The target is a lyase/dioxygenase from Bacillota.

Target sequence: MIINKIGKVTIYVKDQEDAKDFWLNKVGFVLKFEQPMGPDFSWIEVGPSEDEFTTLVLYSREAMEQHDPSKIAHPSILFSTSDIESAYEKLKQNGVEVGEMLRMPFGNMFSFKDQDGNDYILREDK

Starting antibody Fv, with each chain numbered sequentially: VH: QVQLQQSGPRLVRPSQTLSLTCAISGDSISTSASQWSWIRQSPSRGLEWLGRTVFILFILNDYAVSVKSRITVNPDTSRNQFTLQLNSVTPEDTALYYCARGGTRRKPPTGLYFAYWGQGTLVTVSS VL: QSALTQPASVSGSPGQSITISCTGTSSNIGKKNRVNWYQQHPDKAPKVLLYEVNKRASGVSSRFSGSKSGNTASLTISGLQAEDQADYHCSSFASIDLFVFGGGTKLTVL

The predicted pose of the binder on its target:
């Protein structure tokens, strides 16, 4: 086995505090790690629970633009849930922009947008 | 427990390169978001931060403006150590040199400060 | 010529309180949570006392406290003891030079 786990997935955000608010308070993720790296830049990892191995890194877009702007891209992420109807209503109640629920043979799903307008898919796997 | 052990020559001639090594135990240099710095101290300038190497999505190096043209800080993950190279030294580079780790390994880390320091190496630059 | 200005020396008697000042700029000390304090005994590396203005590092006595007003930070040591005799360094950070230090203050306990 060459790769054992997907460790971290990076999201490039316009404002790290706005991103923390979105993922922690609107999506319900937990803060996994936060270390200040400079006066206006921190290393931030969030995830769905304390025991989930894979983390989402909320990286400053401005900091990466200064280092290597060619690395700035938005990954296509499909998140999983065990109760998509509840998740849909909770995201709507928290003011998250959600798309239309799609009923598919492999699972129901919908898209949502983060604080910067980036898209994600949430699916209830069958 | 994190410990930093310094080594390197204590006498360097003007115009040569000052090279120091900091060996790390009780932590890995490649720990995510770990920060490894060189700081020096002299009677005339006090404590002076020189530069750091940081492990995040890549190896990030930051250097103080006053030495940026002459300094390199290099990590060595295979030996769990990092080095300072300061080129074209003058007697004004005579100082007590420290390596230091920024922040802490433990959750939650807070602040931008140096929690762990090496023992210090007095480097004299003279003919 | 240090980026942050500290008095060169201060003195006090056992049991007294003393305050050490550290003056910088609006881009370092004037910003939220950008002040650290270190204690350094002779022939030893500095040891962090306070970070983020007023938070004590693990194991640091409550006799050490910190504050700031505008661009000036203050370290206060109450109930002065002989072992407090040391050099004290303030530190801050900004975007251009990540870390800057004061020139240090020698505290003498009389």
């Amino acid at each position: 086995m060459i790769i054992n786990k997907i460790g971290k997935v990076t999201i490039y955000v316009k404002d790290q505090e706005d991103a923390k608010d979105f993922w922690l308070n609107k999506v319900g993720f937990v803060l996994k790690f936060e270390q200040p790296m400079g006066p206006d830049f921190s290393w931030i990892e969030v995830g769905p629970s304390e025991d989930e191995f894979t983390t989402l890194v909320l990286y400053s877009r401005e900091a990466m633009e200064q280092h290597d702007p060619s690395k700035i891209a938005h990954p296509s992420i499909l998140f999983s849930t065990s109760d998509i109807e509840s998740a849909y209503e909770k995201l709507k109640q928290n003011g998250v922009e959600v798309g239309e629920m799609l009923r598919m043979p492999f699972g129901n799903m919908f898209s949502f947008k983060d604080q910067d307008g980036n898209d994600y898919i949430l699916r209830e796997d069958k | 427990q994190v410990q930093l052990q310094q080594s390197g020559p204590r006498l360097v001639r003007p115009s040569q390169t000052l090279s120091l090594t900091c060996a790390i135990s009780g932590d890995s240099i490649s720990t995510s978001a770990s920060q490894w710095s060189w700081i020096r101290q002299s009677p005339s300038r006090g404590l002076e931060w020189l530069g750091r190497t940081v492990f995040i999505l890549f190896i990030l190096n930051d250097y103080a403006v006053s030495v940026k043209s002459r300094i390199t800080v290099n990590p060595d993950t295979s030996r769990n150590q990092f080095t300072l190279q300061l080129n074209s030294v003058t007697p004004e580079d005579t100082a007590l040199y420290y390596c230091a780790r920024g922040g802490t390994r433990r959750k939650p880390p807070t602040g931008l400060y140096f929690a762990y320091w090496g023992q210090g190496t007095l480097v004299t630059v003279s003919s | 010529q240090s980026a942050l200005t500290q008095p060169a020396s201060v003195s006090g008697s056992p049991g007294q309180s003393i305050t050490i000042s550290c003056t910088g700029t609006s881009s370092n000390i004037g910003k939220k949570n950008r002040v650290n304090w270190y204690q350094q005994h002779p022939d030893k590396a500095p040891k962090v006392l306070l970070y983020e203005v007023n938070k004590r590092a693990s194991g640091v006595s409550s006799r050490f406290s910190g504050s700031k007003s505008g661009n000036t930070a203050s370290l206060t040591i109450s109930g002065l003891q002989a072992e407090d005799q040391a050099d004290y360094h303030c530190s801050s950070f900004a975007s251009i030079d990540l870390f800057v230090f004061g020139g240090g203050t020698k505290l003498t306990v009389l």

All structures and changes in binding described here come from computation, not experiment.

## Trial 1: Two CDR-L3 positions

Q: What do light-chain S95T and L98Y do?

A: The variant ranks far worse than the start, which remains the parent sequence. Both original residues only graze target P39, yet with these larger side chains the antibody cannot be placed reliably. Such faint contacts do not explain the drop.

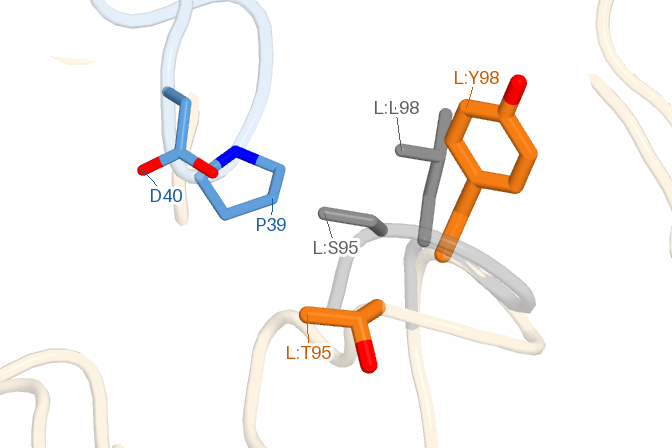
Light-chain S95T and L98Y are overlaid on the parent pose near target P39 and D40, with old side chains gray, new ones orange and target residues blue. In every panel, a dashed line is a polar contact in that particular model; the description keeps to bonds found in a majority of the models.

## Trial 2: Swaps in both chains

Q: How do heavy-chain R52Y and L112K fare with light-chain L98G?

A: They score far below the parent sequence, with no dependable pose. Heavy-chain R52 normally hydrogen-bonds to the backbone of target M37, while L112 rests against target P36 and M37. Tyrosine may miss that bond, and lysine brings charge to a nonpolar contact.

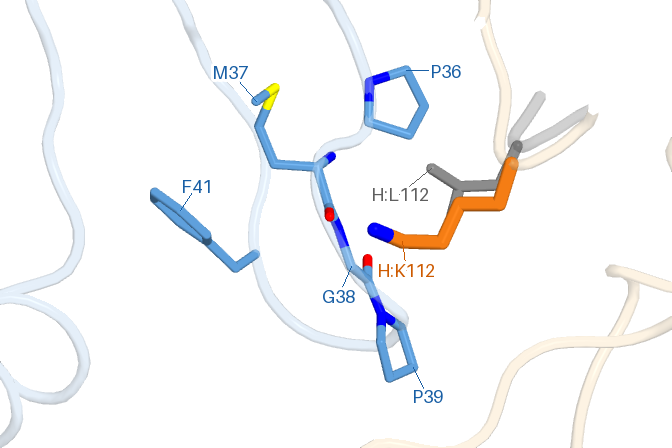
Heavy-chain L112K is overlaid on the parent pose beside target P36, M37 and G38.

## Trial 3: Proline and glycine in CDR-H3

Q: What follows from heavy-chain G103P and T104G?

A: The pair ranks better and joins the parent sequence. Both positions only brush target Q35, before and after. Elsewhere, heavy-chain S32 gains packing against target W43, while heavy-chain A33 and P109 lose theirs against target F33. Proline restricts a backbone and glycine frees it, so the benefit may come from loop shape.

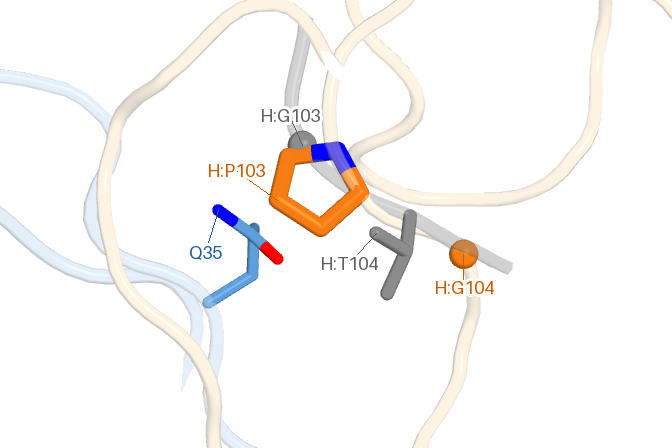
Heavy-chain G103P and T104G appear beside target Q35.

## Trial 4: CDR-H1, H3 and L3

Q: What about heavy-chain Q35Y and P103N with light-chain F93I?

A: The predicted effect is strongly negative, and the pose becomes uncertain. In the parent, heavy-chain Q35 hydrogen-bonds to the backbone of target P36 and touches M37, while light-chain F93 lies against target P39. A bulky tyrosine may disrupt that bond, but losing the phenylalanine or the new proline could also matter.

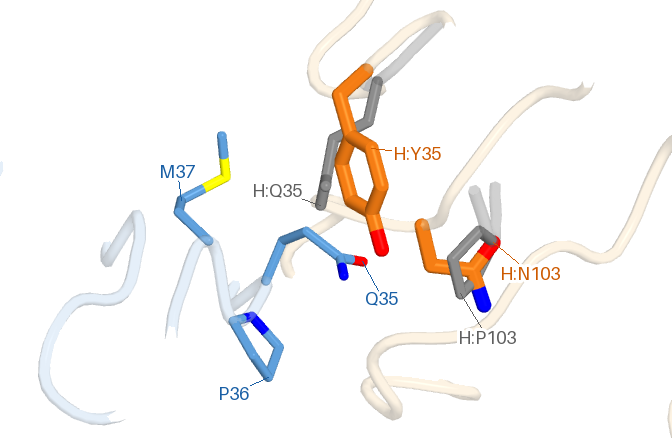
Heavy-chain Q35Y and P103N are superimposed on the parent pose near target Q35, P36 and M37.

## Trial 5: Isoleucine and asparagine

Q: How does heavy-chain L112I combine with light-chain R34N?

A: This pair ranks much lower and yields no trustworthy complex. Heavy-chain L112 covers target P36, M37 and G38, and light-chain R34 meets target P39. Isoleucine branches closer to the backbone and asparagine is shorter than arginine, so either may fit this stretch poorly.

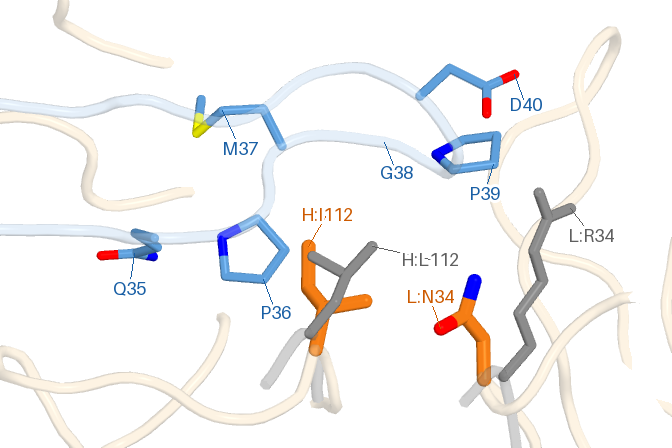
Heavy-chain L112I and light-chain R34N are shown along target residues Q35 to D40.

## Trial 6: Polar side chains in CDR-H3

Q: Where do heavy-chain T110S and L112N leave the design?

A: It scores far below the parent sequence, with its placement unresolved. T110 only skims target E34 to P36, so the likelier cause is polar asparagine replacing leucine's hydrophobic contact with target P36 and M37.

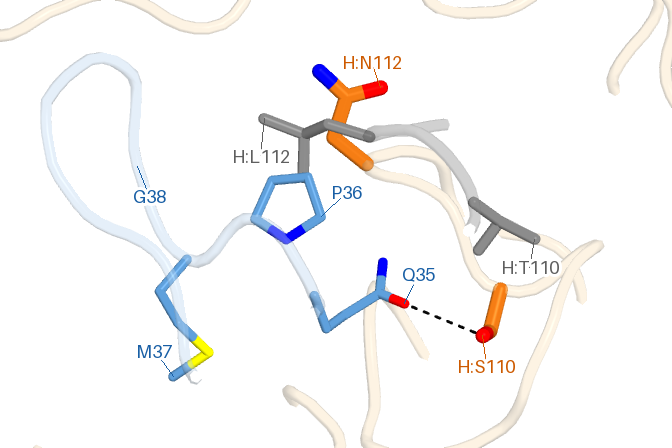
Heavy-chain L112N and T110S appear with target residues Q35 to G38.

## Trial 7: Smaller residues in two loops

Q: What happens with heavy-chain I56P, L57G and K107T?

A: The set is computed to be highly unfavorable, and no clear pose emerges. In CDR-H2, I56 normally contacts target F41, W43 and Y59, and L57 contacts target Y12, W43, Y59 and M64. The swaps probably strip packing from this aromatic patch, and threonine cannot replace K107's salt bridge to target E50.

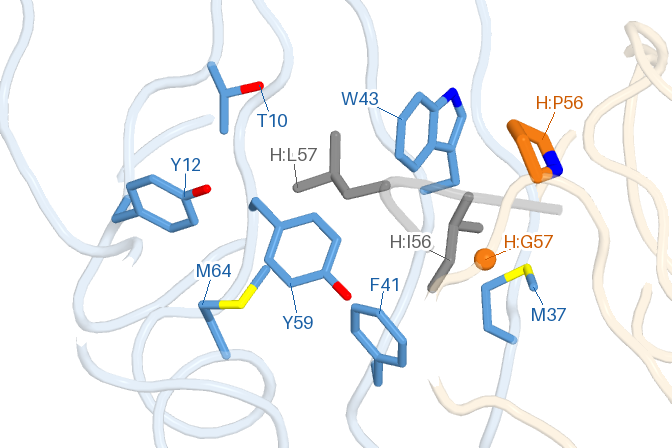
Heavy-chain I56P and L57G are laid onto the parent pose by target Y12, F41, W43 and Y59.

## Trial 8: Amides and an acid

Q: What is the effect of heavy-chain Q35N, I56Q and L57D?

A: The design ranks far worse and lacks a reliable pose. Glutamine and aspartate are costly to bury, which may make them poor partners for the aromatic patch. The shorter asparagine may also fall short of the backbone of target P36.

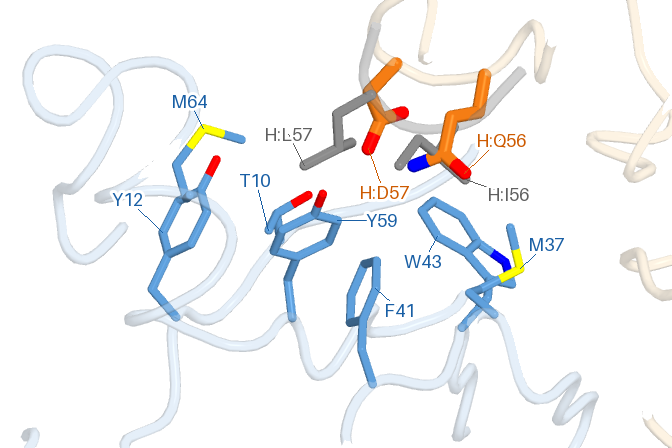
Heavy-chain I56Q and L57D are overlaid on the parent pose near target F41, W43 and Y59.

## Trial 9: Tyrosine and leucine in CDR-H2

Q: How do heavy-chain R52Y and I56L perform?

A: They rank much lower, leaving the binding mode uncertain. Leucine keeps the hydrophobic character that faces target F41, W43 and Y59, but changes its shape. As in trial 2, R52Y may cost the bond to the backbone of target M37, though it is never tested alone.

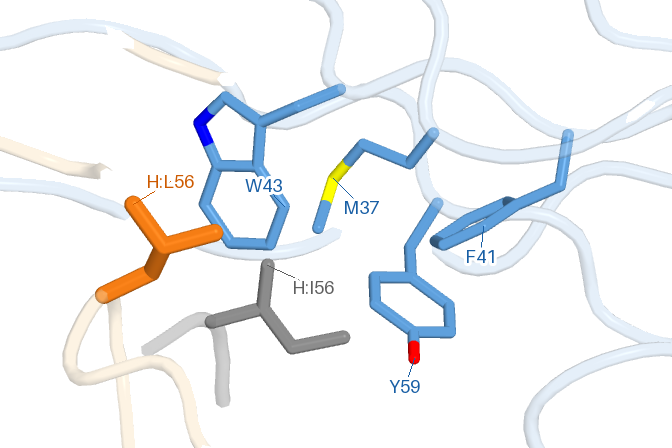
Heavy-chain I56L is shown among target M37, F41, W43 and Y59.

## Trial 10: Two arginines and a serine

Q: What comes of heavy-chain S32R, L57S and T110R?

A: The predicted effect is sharply negative, with no convincing placement. Heavy-chain S32 and L57 both lean on target W43 in the parent. Arginine may crowd that ring while serine covers too little of it, and the second arginine adds bulk near target E34 to P36.

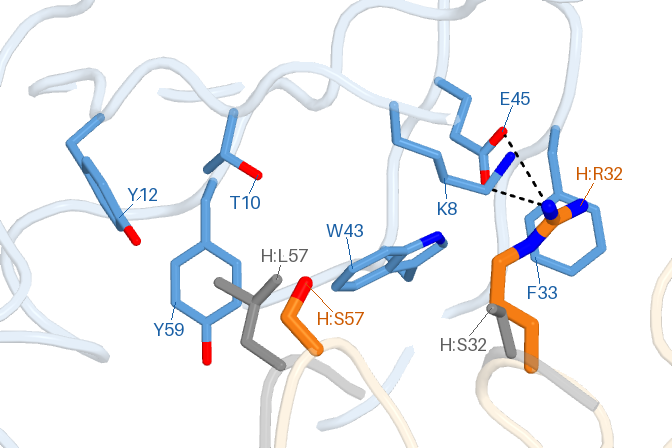
Heavy-chain S32R and L57S appear near target Y12, F33, W43 and Y59.

## Trial 11: A hydroxyl and a proline

Q: What do heavy-chain F58Y and R105P do together?

A: They score far below the parent sequence, and the complex cannot be modelled with confidence. F58 normally meets the target's helical M64 and H67, while R105 lies on target F33 and forms a salt bridge with E45. Proline cannot make that bridge and may distort CDR-H3.

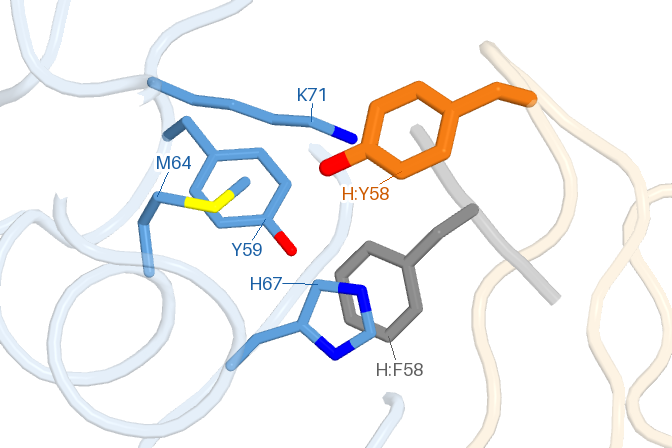
Heavy-chain F58Y is drawn with target Y59, M64, H67 and K71.

## Trial 12: Three CDR-H2 neighbors

Q: And if heavy-chain F58Y comes with I59W and L60K?

A: This variant ranks far higher and becomes the parent sequence. Y58 keeps the contacts with target M64 and H67, and heavy-chain positions 59 and 60 make no lasting target contact before or after. Nearby, heavy-chain I56 trades packing against target Y59 for a hydrogen bond from its own backbone, and heavy-chain L57 reaches target T10. Heavy-chain P109 loses its packing against target L31.

CDR-H2 may be settling differently, though no single swap can take the credit. The result also points toward R105P as the problem in trial 11.

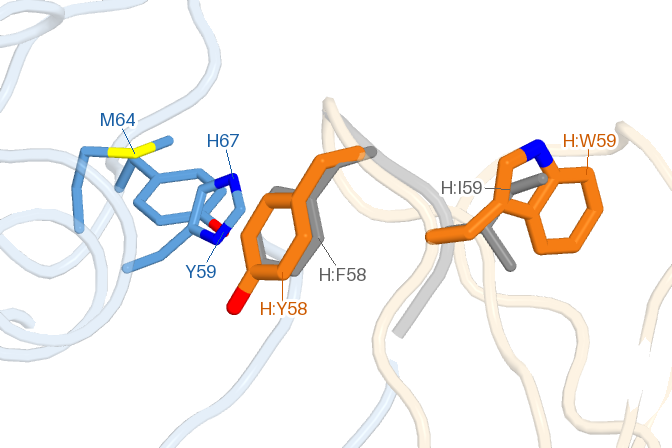
Heavy-chain F58Y and I59W are shown with target Y59, M64 and H67.

## Trial 13: Along CDR-H3

Q: How does the design respond to heavy-chain R105Y, K107H and T110G?

A: It ranks worse. Y105 still touches target F33, but replaces the salt bridge to target E45 with packing and a hydrogen bond. H107 loses the bridge to target E50, and G110 loses threonine's hydrogen bonds to target Q35 and the E34 backbone. Heavy-chain R106 takes over the E45 bridge, apparently without making up the difference.

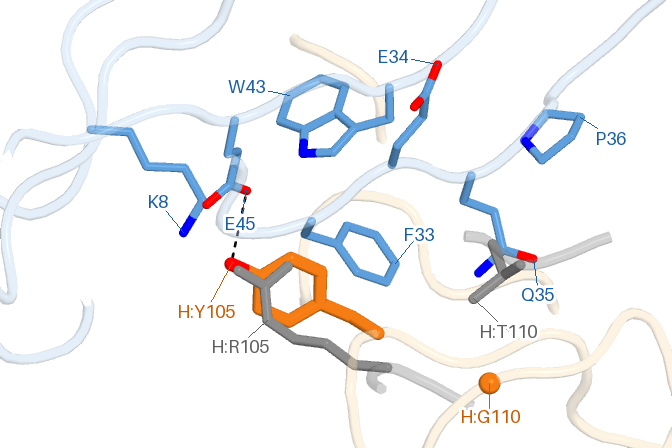
Heavy-chain R105Y and T110G appear beside target F33, E34, Q35 and E45.

## Trial 14: Glycine, phenylalanine and serine

Q: What results from heavy-chain I56G, Y58F and T110S?

A: The combination is computed to be unfavorable. G56 gives up the packing against target F41 and W43 and the bond to Y59. S110 retains a hydroxyl but not threonine's hydrogen bonds. Since F58 still meets target M64 and H67, the other two swaps seem the likelier causes.

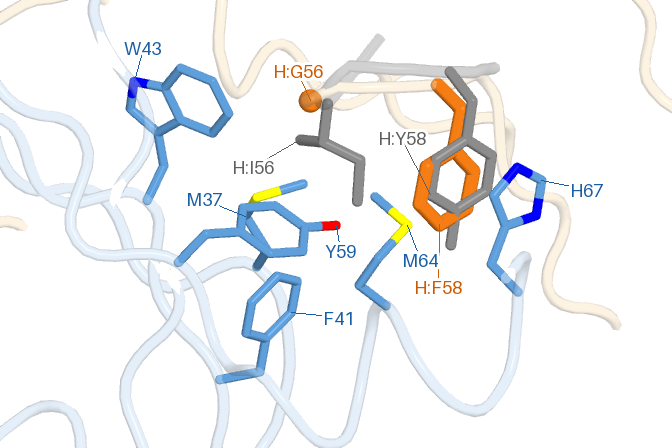
Heavy-chain I56G and Y58F are drawn with target F41, W43, Y59, M64 and H67.

## Trial 15: A glycine and two reversions

Q: Where does heavy-chain A33G land alongside Y58F and W59I?

A: The trio scores far below the parent sequence. Without alanine's methyl group, position 33 only brushes target Q35 and W43, and heavy-chain Q35 loses its hold on target P36 and M37. F58 keeps its helix contacts and I59 has no stable contact, but partly undoing trial 12 could still contribute.

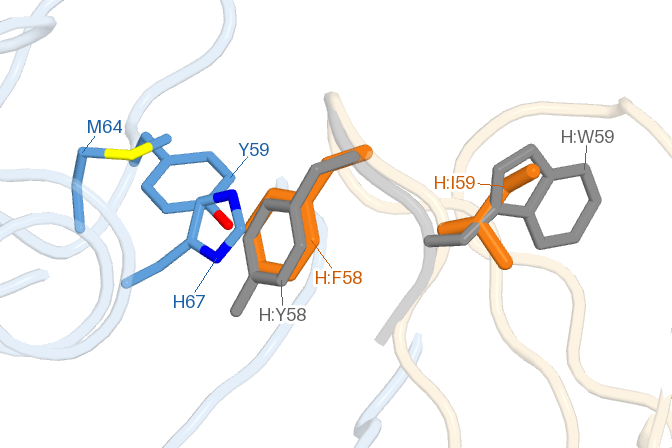
Heavy-chain Y58F and W59I appear with target Y59, M64 and H67.

## Trial 16: Asparagine and valine

Q: What about heavy-chain Y58N with G111V?

A: The pair ranks far worse, with no reliable pose. Asparagine removes the ring that meets target M64 and H67. G111 normally hydrogen-bonds through its backbone to target Q35, an arrangement that a branched valine may obstruct.

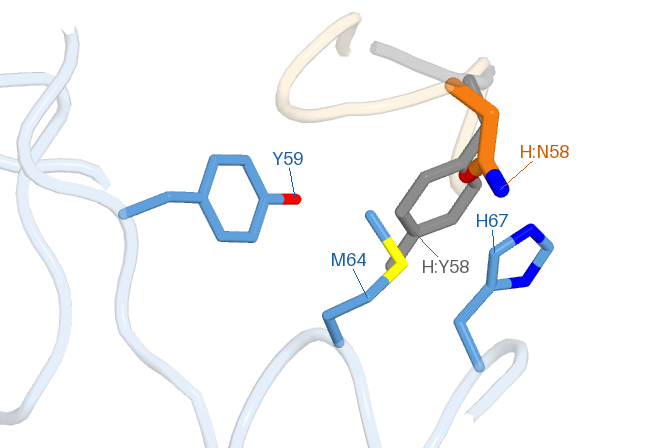
Heavy-chain Y58N is superimposed on the parent pose near target Y59, M64 and H67.

## Trial 17: Isoleucine and serine in CDR-H3

Q: How do heavy-chain P103I and R105S fare?

A: Their predicted effect is strongly negative. Position 103 still grazes target Q35, but S105 loses the salt bridge to target E45 and most contact with F33. Heavy-chain L57 also slips off target T10. Both the lost arginine and the loss of proline's rigidity could contribute.

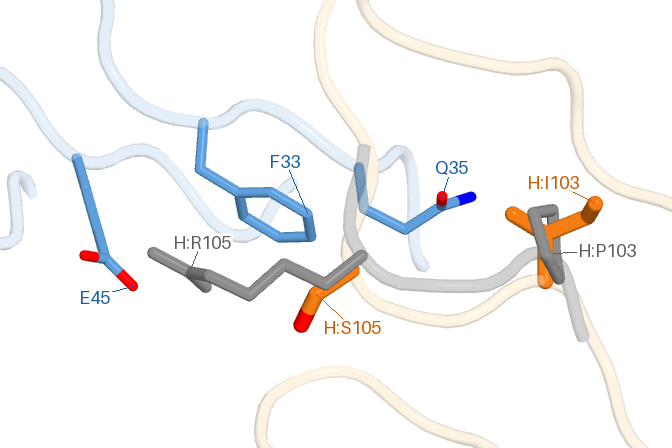
Heavy-chain P103I and R105S are shown by target F33, Q35 and E45.

## What the predictions favor

The best design comes from trial 12 and ranks far better than the start. It carries heavy-chain F58Y, I59W, L60K, G103P and T104G, and its interface is modelled with confidence.

Final sequence: VH: QVQLQQSGPRLVRPSQTLSLTCAISGDSISTSASQWSWIRQSPSRGLEWLGRTVFILYWKNDYAVSVKSRITVNPDTSRNQFTLQLNSVTPEDTALYYCARGPGRRKPPTGLYFAYWGQGTLVTVSS VL: QSALTQPASVSGSPGQSITISCTGTSSNIGKKNRVNWYQQHPDKAPKVLLYEVNKRASGVSSRFSGSKSGNTASLTISGLQAEDQADYHCSSFASIDLFVFGGGTKLTVL

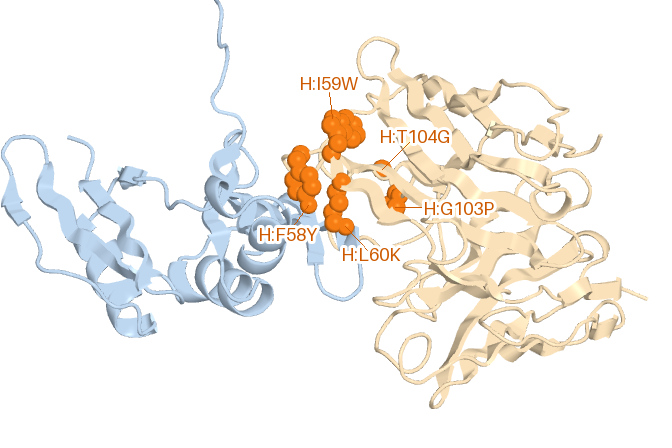
The final complex shows the target in pale blue, the antibody in pale orange and side chains changed from the start as orange spheres.

The predictions favor hydrophobic heavy-chain I56 and L57 on the aromatic patch around target W43, small heavy-chain S32 and A33 against the same ring, and an aromatic residue at heavy-chain position 58 facing target M64 and H67.

Along target E34 to P39, they favor hydrogen bonds from heavy-chain Q35, R52, T110 and G111, with packing from heavy-chain L112 and light-chain R34 and F93. Positively charged heavy-chain R105 and K107 complement target E45 and E50. Heavy-chain W59, K60, P103 and G104 make little or no contact, but may help shape the loops.

Because the swaps come in groups, these preferences are inferences. They argue against shrinking or adding polarity to the hydrophobic contacts, removing the salt bridges, and crowding the residues that hydrogen-bond to the target's strand.